Mutating a minibinder against D-dopachrome decarboxylase

The target, D-dopachrome decarboxylase: MPFVELDTNLPAGRVPAGLEKRLCAAIATILGKPENRVNVAVRPGLAMVVNGSAEPCAQLLVSSIGVVGTAEHNRDHSARLFEFLTKQLDLAQDRIIIRFLPLEPWQIGKNGTVMTFLIGMEDV

The starting binder, 85 residues long: SMSLAELERLFERIKRHFYELQAEANVAMAERNALKANGGGLTPEMDRYFRAKLARLGERMLEAVRQLIEVKHMMERRRAELAAQ

Predicted structure:
């Protein structure tokens, strides 16, 4: 169950319409998870500094069970996500930072419980 | 070293064990909730018993999930090795 947060100082009008849905589809493909299990928030218009500069930039946080826990996997994810983000946002690679955060099932609340008790094989 | 077929069988065995644990935890939660609903039927002693039982089941389920993730990675590596032949 991936959770994706895209922060950018781009104004809302400069973020392509439907980016949240296209990011869901991209994450589903890149992480090998069902698209309907991907959760996305896009937050434009933020006050941000990346690499010491307030020029147009973005930060992506990708959190998931099982697929973001190794440098090898995350290197592969990073390459694909940078390609997606540079095209979608028209940003240079040095204006984008991606963070990967592996989650344990007990760290995810759902339906009044934790994913430990709800997890299925599509979530592994 | 395990073959892909052996890894697939191991994955299925751990998956079955995980679902057995999950079913046991769901039964325990239902038992606790039934006692709570009967007013005074969930004593402090019984509540401690269920909390401890669910904590142990939760730990065992987390270990099973970690094993499933590891076996899945091993199958990925084995498939990649076979494709490189």
């Amino acid at each position: 169950m991936p959770f994706v947060e895209l922060d950018t100082n781009l104004p809302a009008g400069r973020v392509p319409a439907g980016l949240e849905k296209r990011l869901c589809a991209a994450i589903a493909t890149i992480l090998g998870k069902p698209e309907n299990r991907v959760n996305v928030a896009v937050r434009p218009g933020l006050a941000m500094v990346v690499n010491g500069s307030a020029e147009p930039c973005a930060q992506l946080l990708v959190s998931s069970i099982g697929v973001v826990g190794t440098a090898e996997h995350n290197r592969d994810h990073s390459a694909r996500l940078f390609e997606f983000l540079t095209k979608q946002l028209d940003l240079a690679q040095d204006r984008i930072i991606i963070r990967f955060l592996p989650l344990e099932p007990w760290q995810i609340g759902k339906n009044g419980t934790v994913m430990t008790f709800l997890i299925g094989m599509e979530d592994v | 070293s395990m073959s892909l077929a052996e890894l697939e069988r191991l994955f299925e065995r751990i998956k079955r064990h995980f679902y057995e644990l999950q079913a046991e935890a769901n039964v325990a939660m239902a038992e606790r909730n039934a006692l709570k609903a009967n007013g005074g039927g969930l004593t402090p002693e019984m509540d401690r018993y269920f909390r401890a039982k669910l904590a142990r089941l939760g730990e065992r389920m987390l270990e099973a999930v970690r094993q499933l993730i590891e076996v899945k990675h091993m199958m990925e590596r084995r498939r990649a090795e076979l494709a490189a032949q």

The site centres on the target's T116 to V124 stretch, along with P105, W106, G66 and H73. The binder's first helix lies against target F117, I119 and M121, while its second shares these and reaches the rest. All structures and binding outcomes here are computed rather than measured. Each step is made on the current lead and compared with it.

1. G58→A with L62→R, both in helix 2, leaves a stronger predicted binder, which becomes the current lead. L62 sat against target P105, W106 and T116, whereas arginine only grazes E104 and W106, and A58 has no stable partner. Elsewhere, binder H73 gains a hydrogen bond to target H73, and binder V65 moves from target I119 to P105. The mutated residues' own contacts don't explain the gain.

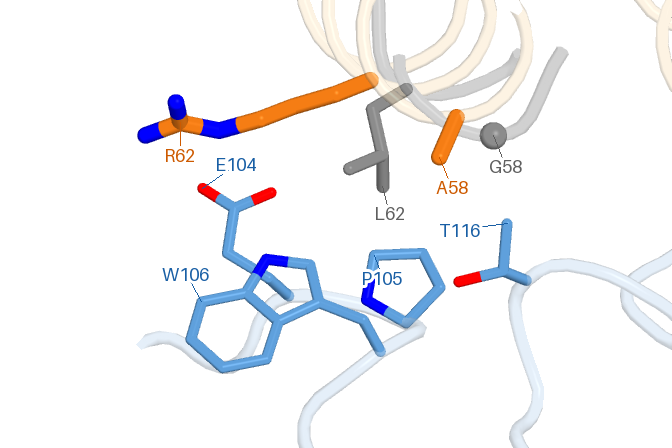
L62→R and G58→A near target E104, P105, W106 and T116, with old side chains gray, new ones orange and target residues blue. Here and below, any dashes link polar atoms that lie close in one sampled model; the text follows the consensus of the predictions, so the two can differ.

2. The M61→N and R62→W change is predicted to be neutral for binding, so the lead stands. Asparagine gives up methionine's packing against target T116 and F117, while tryptophan finds target I65, P105 and I119 in a shifted pose. One hydrophobic patch may be compensating for another.

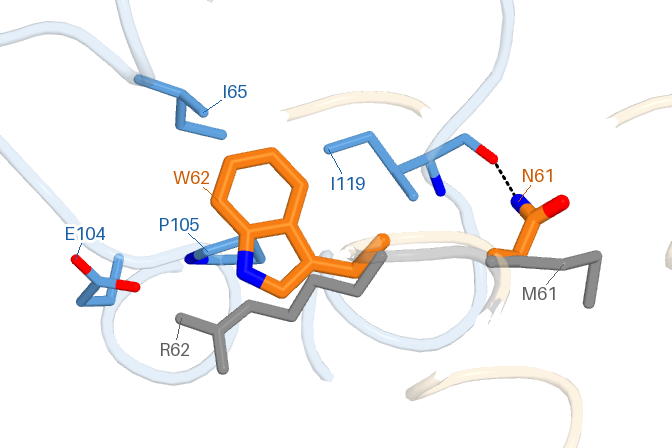
R62→W and M61→N near target I65, P105 and I119, with the old binder laid onto the new pose.

3. The M61→Q, R62→E variant loses much of its predicted affinity and is dropped. No reliable binding pose emerges. Replacing the methionine against target F117 with a polar group could contribute, as could an acid near target E104, but the two can't be separated.

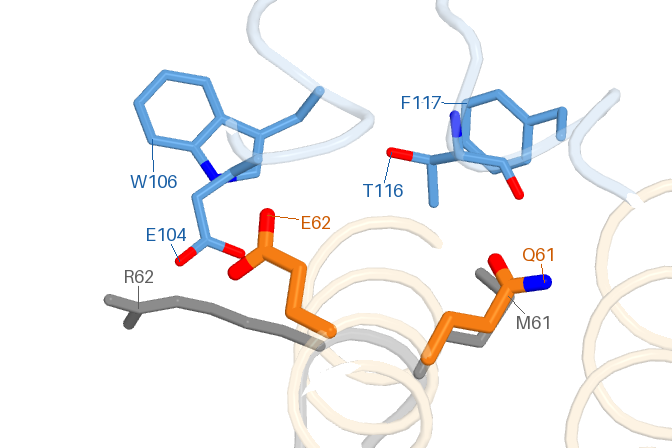
M61→Q and R62→E on the earlier pose, near target E104, W106, T116 and F117.

4. Q22→M leaves the binder far weaker in the prediction, with no dependable pose. From helix 1, glutamine hydrogen-bonds to the backbone of target T116, F117 and I119. Methionine has similar reach but no donor group, which probably explains the loss.

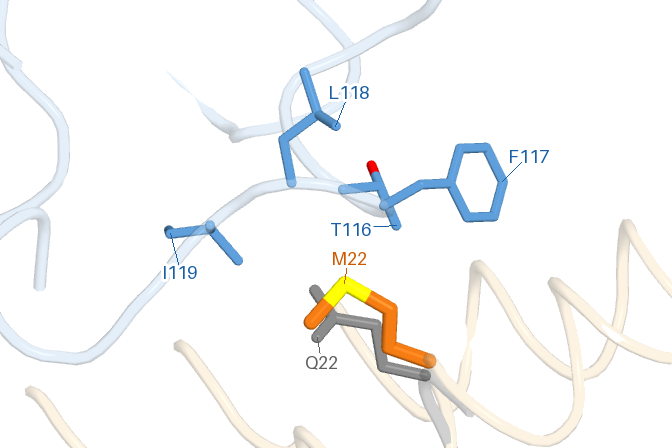
Q22→M on the earlier pose, beside target T116 to I119.

5. The Y19→W change badly hurts predicted binding. This helix 1 tyrosine rests on target G120 and M121 and hydrogen-bonds to the M121 backbone. The variant can't be placed with confidence; tryptophan lacks the hydroxyl and may be too broad here.

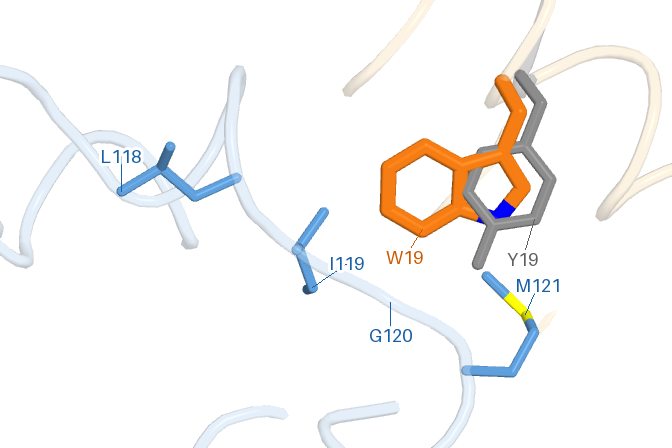
Y19→W on the earlier pose, beside target L118 to M121.

6. The L68→R variant suffers a large loss of computed affinity, and its placement becomes uncertain. The helix 2 leucine meets target M121, a nonpolar contact where burying a charge would presumably be costly.

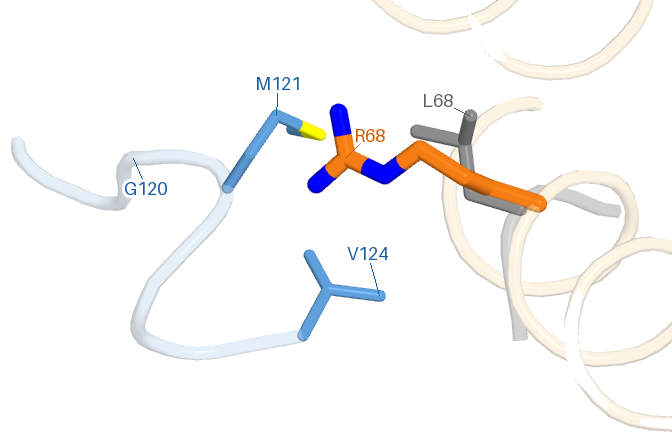
L68→R on the earlier pose, near target G120, M121 and V124.

7. L68→A with E76→I leaves a much weaker predicted binder, without a convincing pose. Alanine shortens the side chain that reached target M121, and isoleucine cannot make glutamate's hydrogen bond to target H73. Either loss could be responsible.

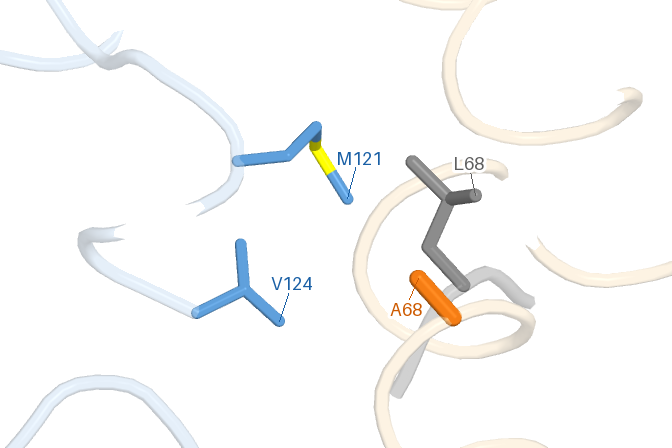
L68→A near target M121 and V124.

8. The M29→D and H73→R change is expected to hurt binding severely. In the lead, M29 in helix 1 covers target F117, and binder H73 packs and hydrogen-bonds with target H73. An acid seems ill suited to that phenyl ring, and arginine may not reproduce the histidine pairing, though there is no trustworthy pose to check.

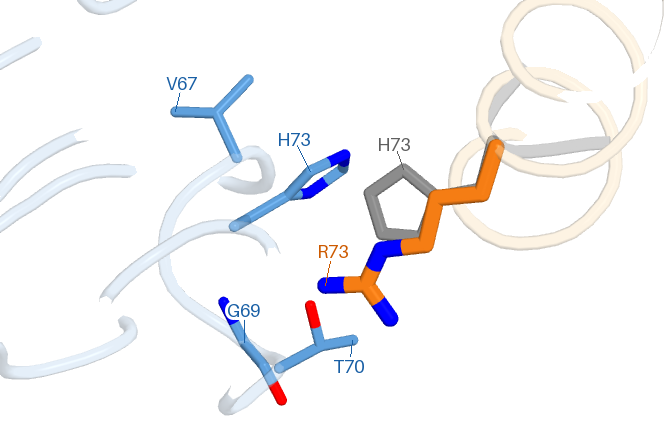
Binder H73→R on the earlier pose, near target V67, T70 and H73.

9. The Q22→N variant loses predicted affinity sharply and has no clear pose. Asparagine keeps the amide but is one methylene shorter, so it probably falls short of the target backbone at T116, F117 and I119. Together with step 4, this suggests that both reach and a donor matter.

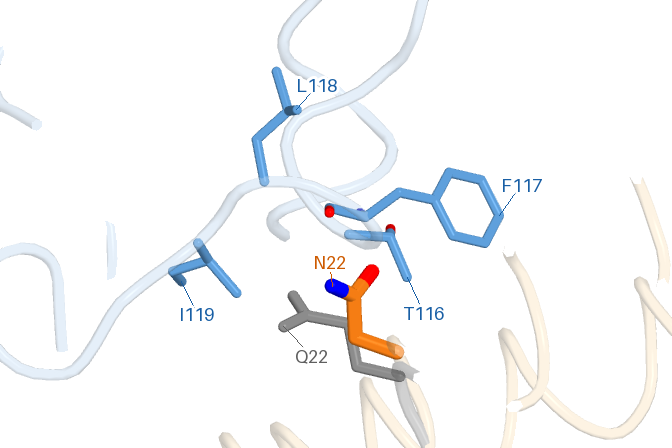
Q22→N on the earlier pose, beside target T116 to I119.

10. V65→L with H73→T leaves an about equally good predicted binder and is not kept. Valine touched only target P105, and leucine adds I119 and V124, while threonine loses the hydrogen bond to target H73 and hardly reaches it. The effects may cancel, or both may be small.

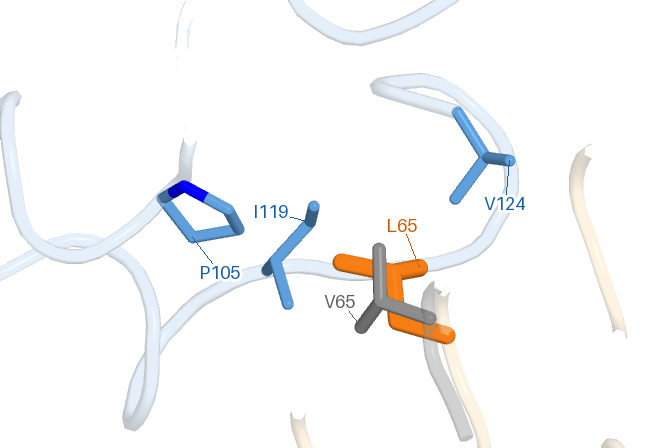
V65→L among target P105, I119 and V124.

11. The L68→V and K72→E change greatly hurts modelled binding, and the pose is unresolved. Valine has less reach than leucine toward target M121. Glutamate would relieve lysine's repulsion from nearby target K33, but cannot donate its hydrogen bond to the target V124 backbone.

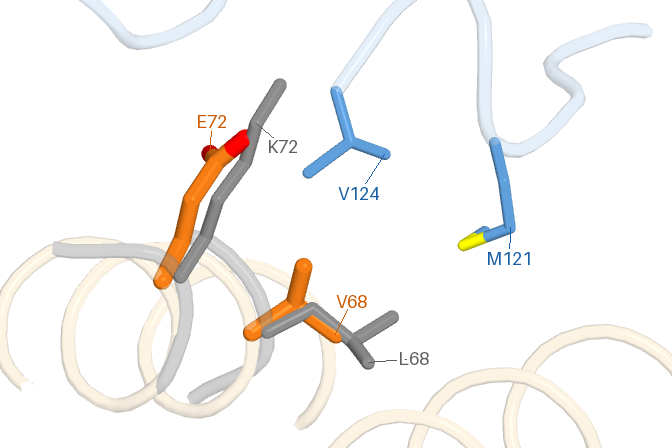
L68→V and K72→E on the earlier pose, near target M121 and V124.

12. The R62→D, V65→I variant gains a great deal of predicted affinity and becomes the current lead. Where arginine skimmed the surface, aspartate settles against target W106 and T116 and hydrogen-bonds to T116. Isoleucine keeps target P105 and adds I119. Binder R66 also forms a salt bridge with target E104, although binder Q22 and M29 stop packing against target F117. Both mutations plausibly contribute.

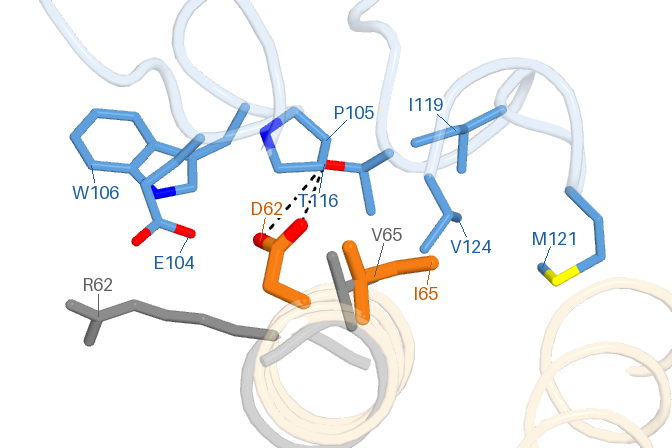
R62→D and V65→I near target E104, P105, W106, T116 and I119.

13. Q22→R leaves the binder stronger in the prediction and joins the current lead. Glutamine bonded to the backbone of target F117 and I119; arginine keeps the I119 bond and lies against target L118. It has the reach and donor groups this position appears to need, and the extra packing may supply the gain.

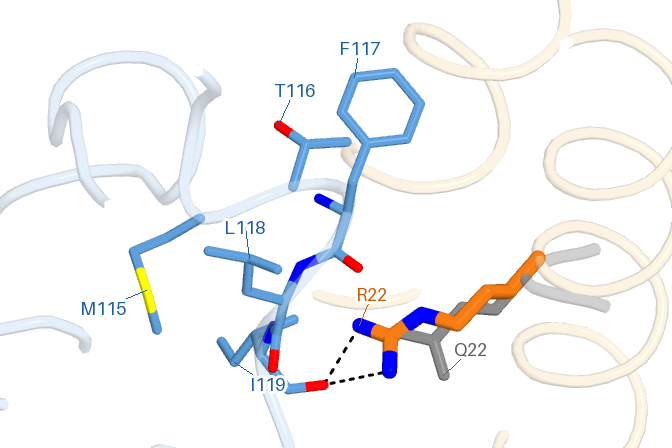
Q22→R beside target M115 to I119.

14. The R22→Q and E76→Y change hurts predicted binding and is discarded. Glutamine trades the target L118 contact for its former F117 backbone bond. Tyrosine loses the hydrogen bond to target H73, but leans on target E72 and H73 and bonds to target D76. Given step 13, the reversion is the likely cause, and the tyrosine's own effect is unclear.

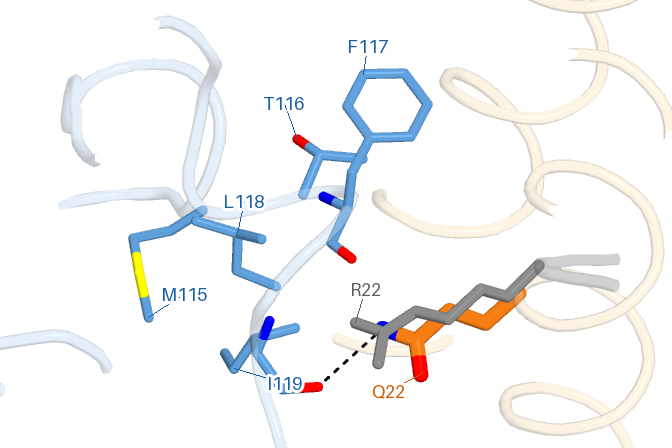
R22→Q beside target M115 to I119.

15. The I69→S, E76→S variant falls far behind in computed affinity. Isoleucine fitted against target G66, whereas serine merely brushes G66, V67 and V124, and S76 loses the bond to target H73. Both serines look too short to hold this end of helix 2 against the target.

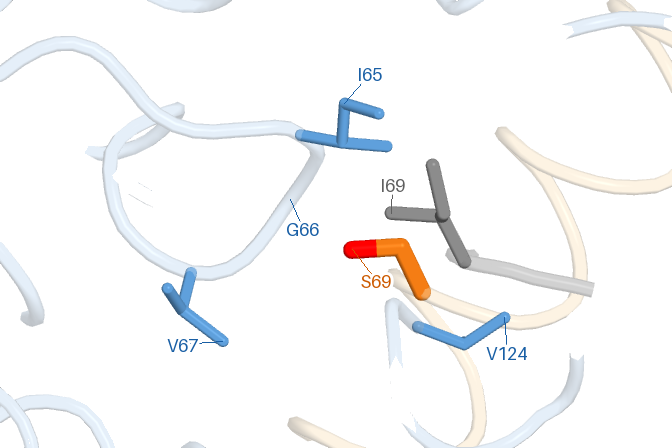
I69→S near target I65, G66, V67 and V124.

16. A58→V leaves the binder about as good as before in the prediction, so alanine stays. Both residues touch target F117. Binder M29 regains F117 while binder D62 loses its packing against target T116, so the extra bulk seems only to redistribute contacts.

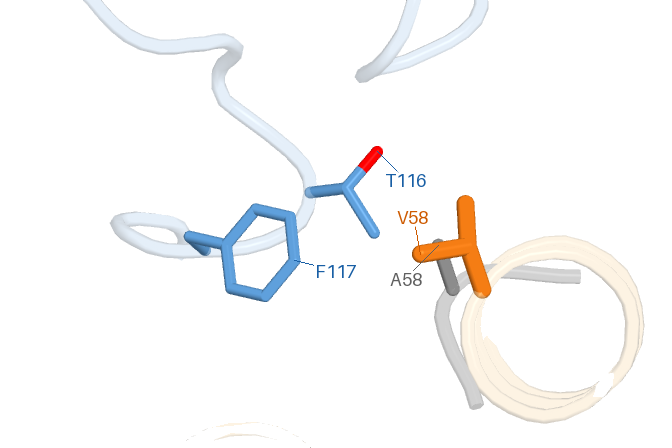
A58→V beside target T116 and F117.

17. The Y19→I and I69→V change is predicted to hurt binding. Isoleucine loses tyrosine's contact with target M121, while valine still meets target G66. That points toward position 19, though neither mutation is tested alone.

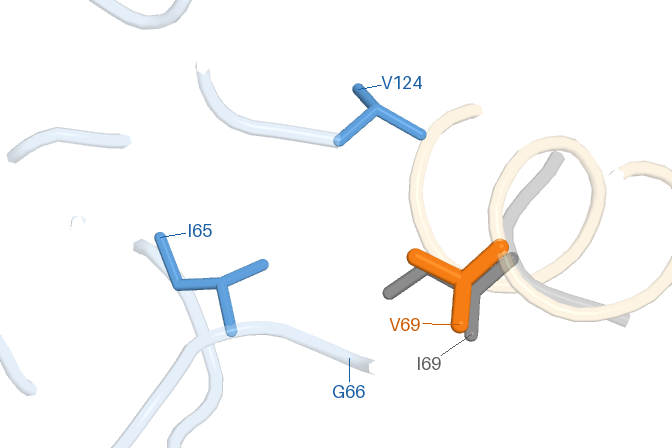
I69→V near target I65, G66 and V124.

18. The A25→H, D62→E variant keeps roughly the same predicted affinity and is not adopted. Histidine, in helix 1, makes fuller contact with target F117 than alanine did. Glutamate reproduces aspartate's packing against target W106 and T116 and its T116 hydrogen bond, suggesting that either acid fits and that its charge alone doesn't explain step 3.

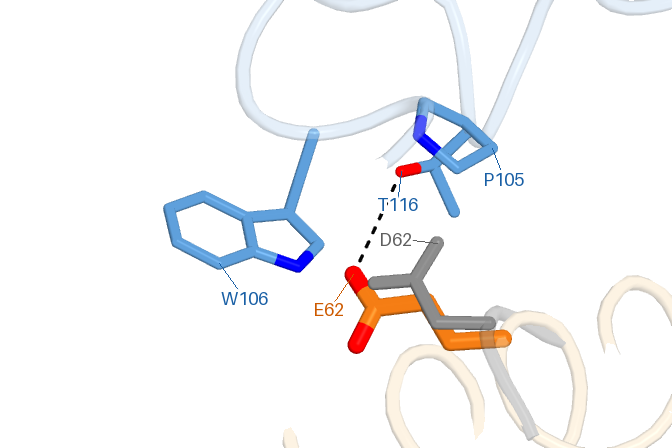
D62→E near target P105, W106 and T116.

The best design comes from step 13. It carries Q22→R, G58→A, L62→D and V65→I relative to the start, and is predicted to bind far better, with a confidently modelled interface.

Its sequence: SMSLAELERLFERIKRHFYELRAEANVAMAERNALKANGGGLTPEMDRYFRAKLARLAERMDEAIRQLIEVKHMMERRRAELAAQ

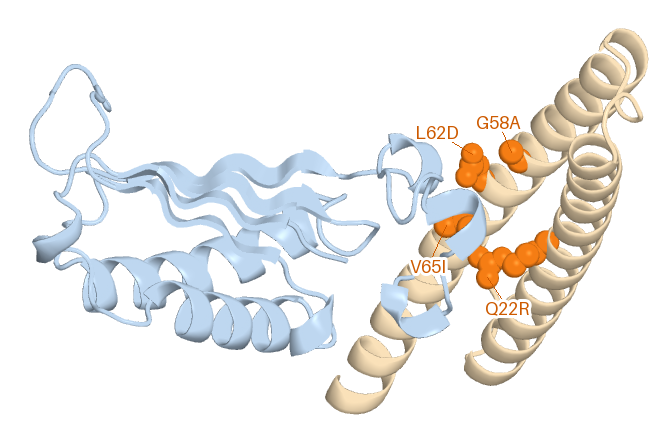
The final complex, with the target pale blue, the binder pale orange and side chains that differ from the start as orange spheres.

The predictions favor a binder that covers the target's hydrophobic side chains and hydrogen-bonds to its exposed backbone. Binder F18, Y19 and L68 gather around target M121, A58 and M61 meet target F117, I65 spans target P105 and I119, and I69 rests on target G66. Binder position 22 does best with a long hydrogen-bond donor, arginine ahead of glutamine. An acid at 62, paired with isoleucine at 65, suits target W106 and T116. Binder R66, K72 and E76 add polar links to target E104, the V124 backbone and H73, respectively.

The predictions argue against a short or nonpolar residue at binder position 22, tryptophan at 19 and arginine at 68. Paired mutations also caution, less specifically, against shrinking L68, reversing the charge of K72 or cutting I69 and E76 down to serine.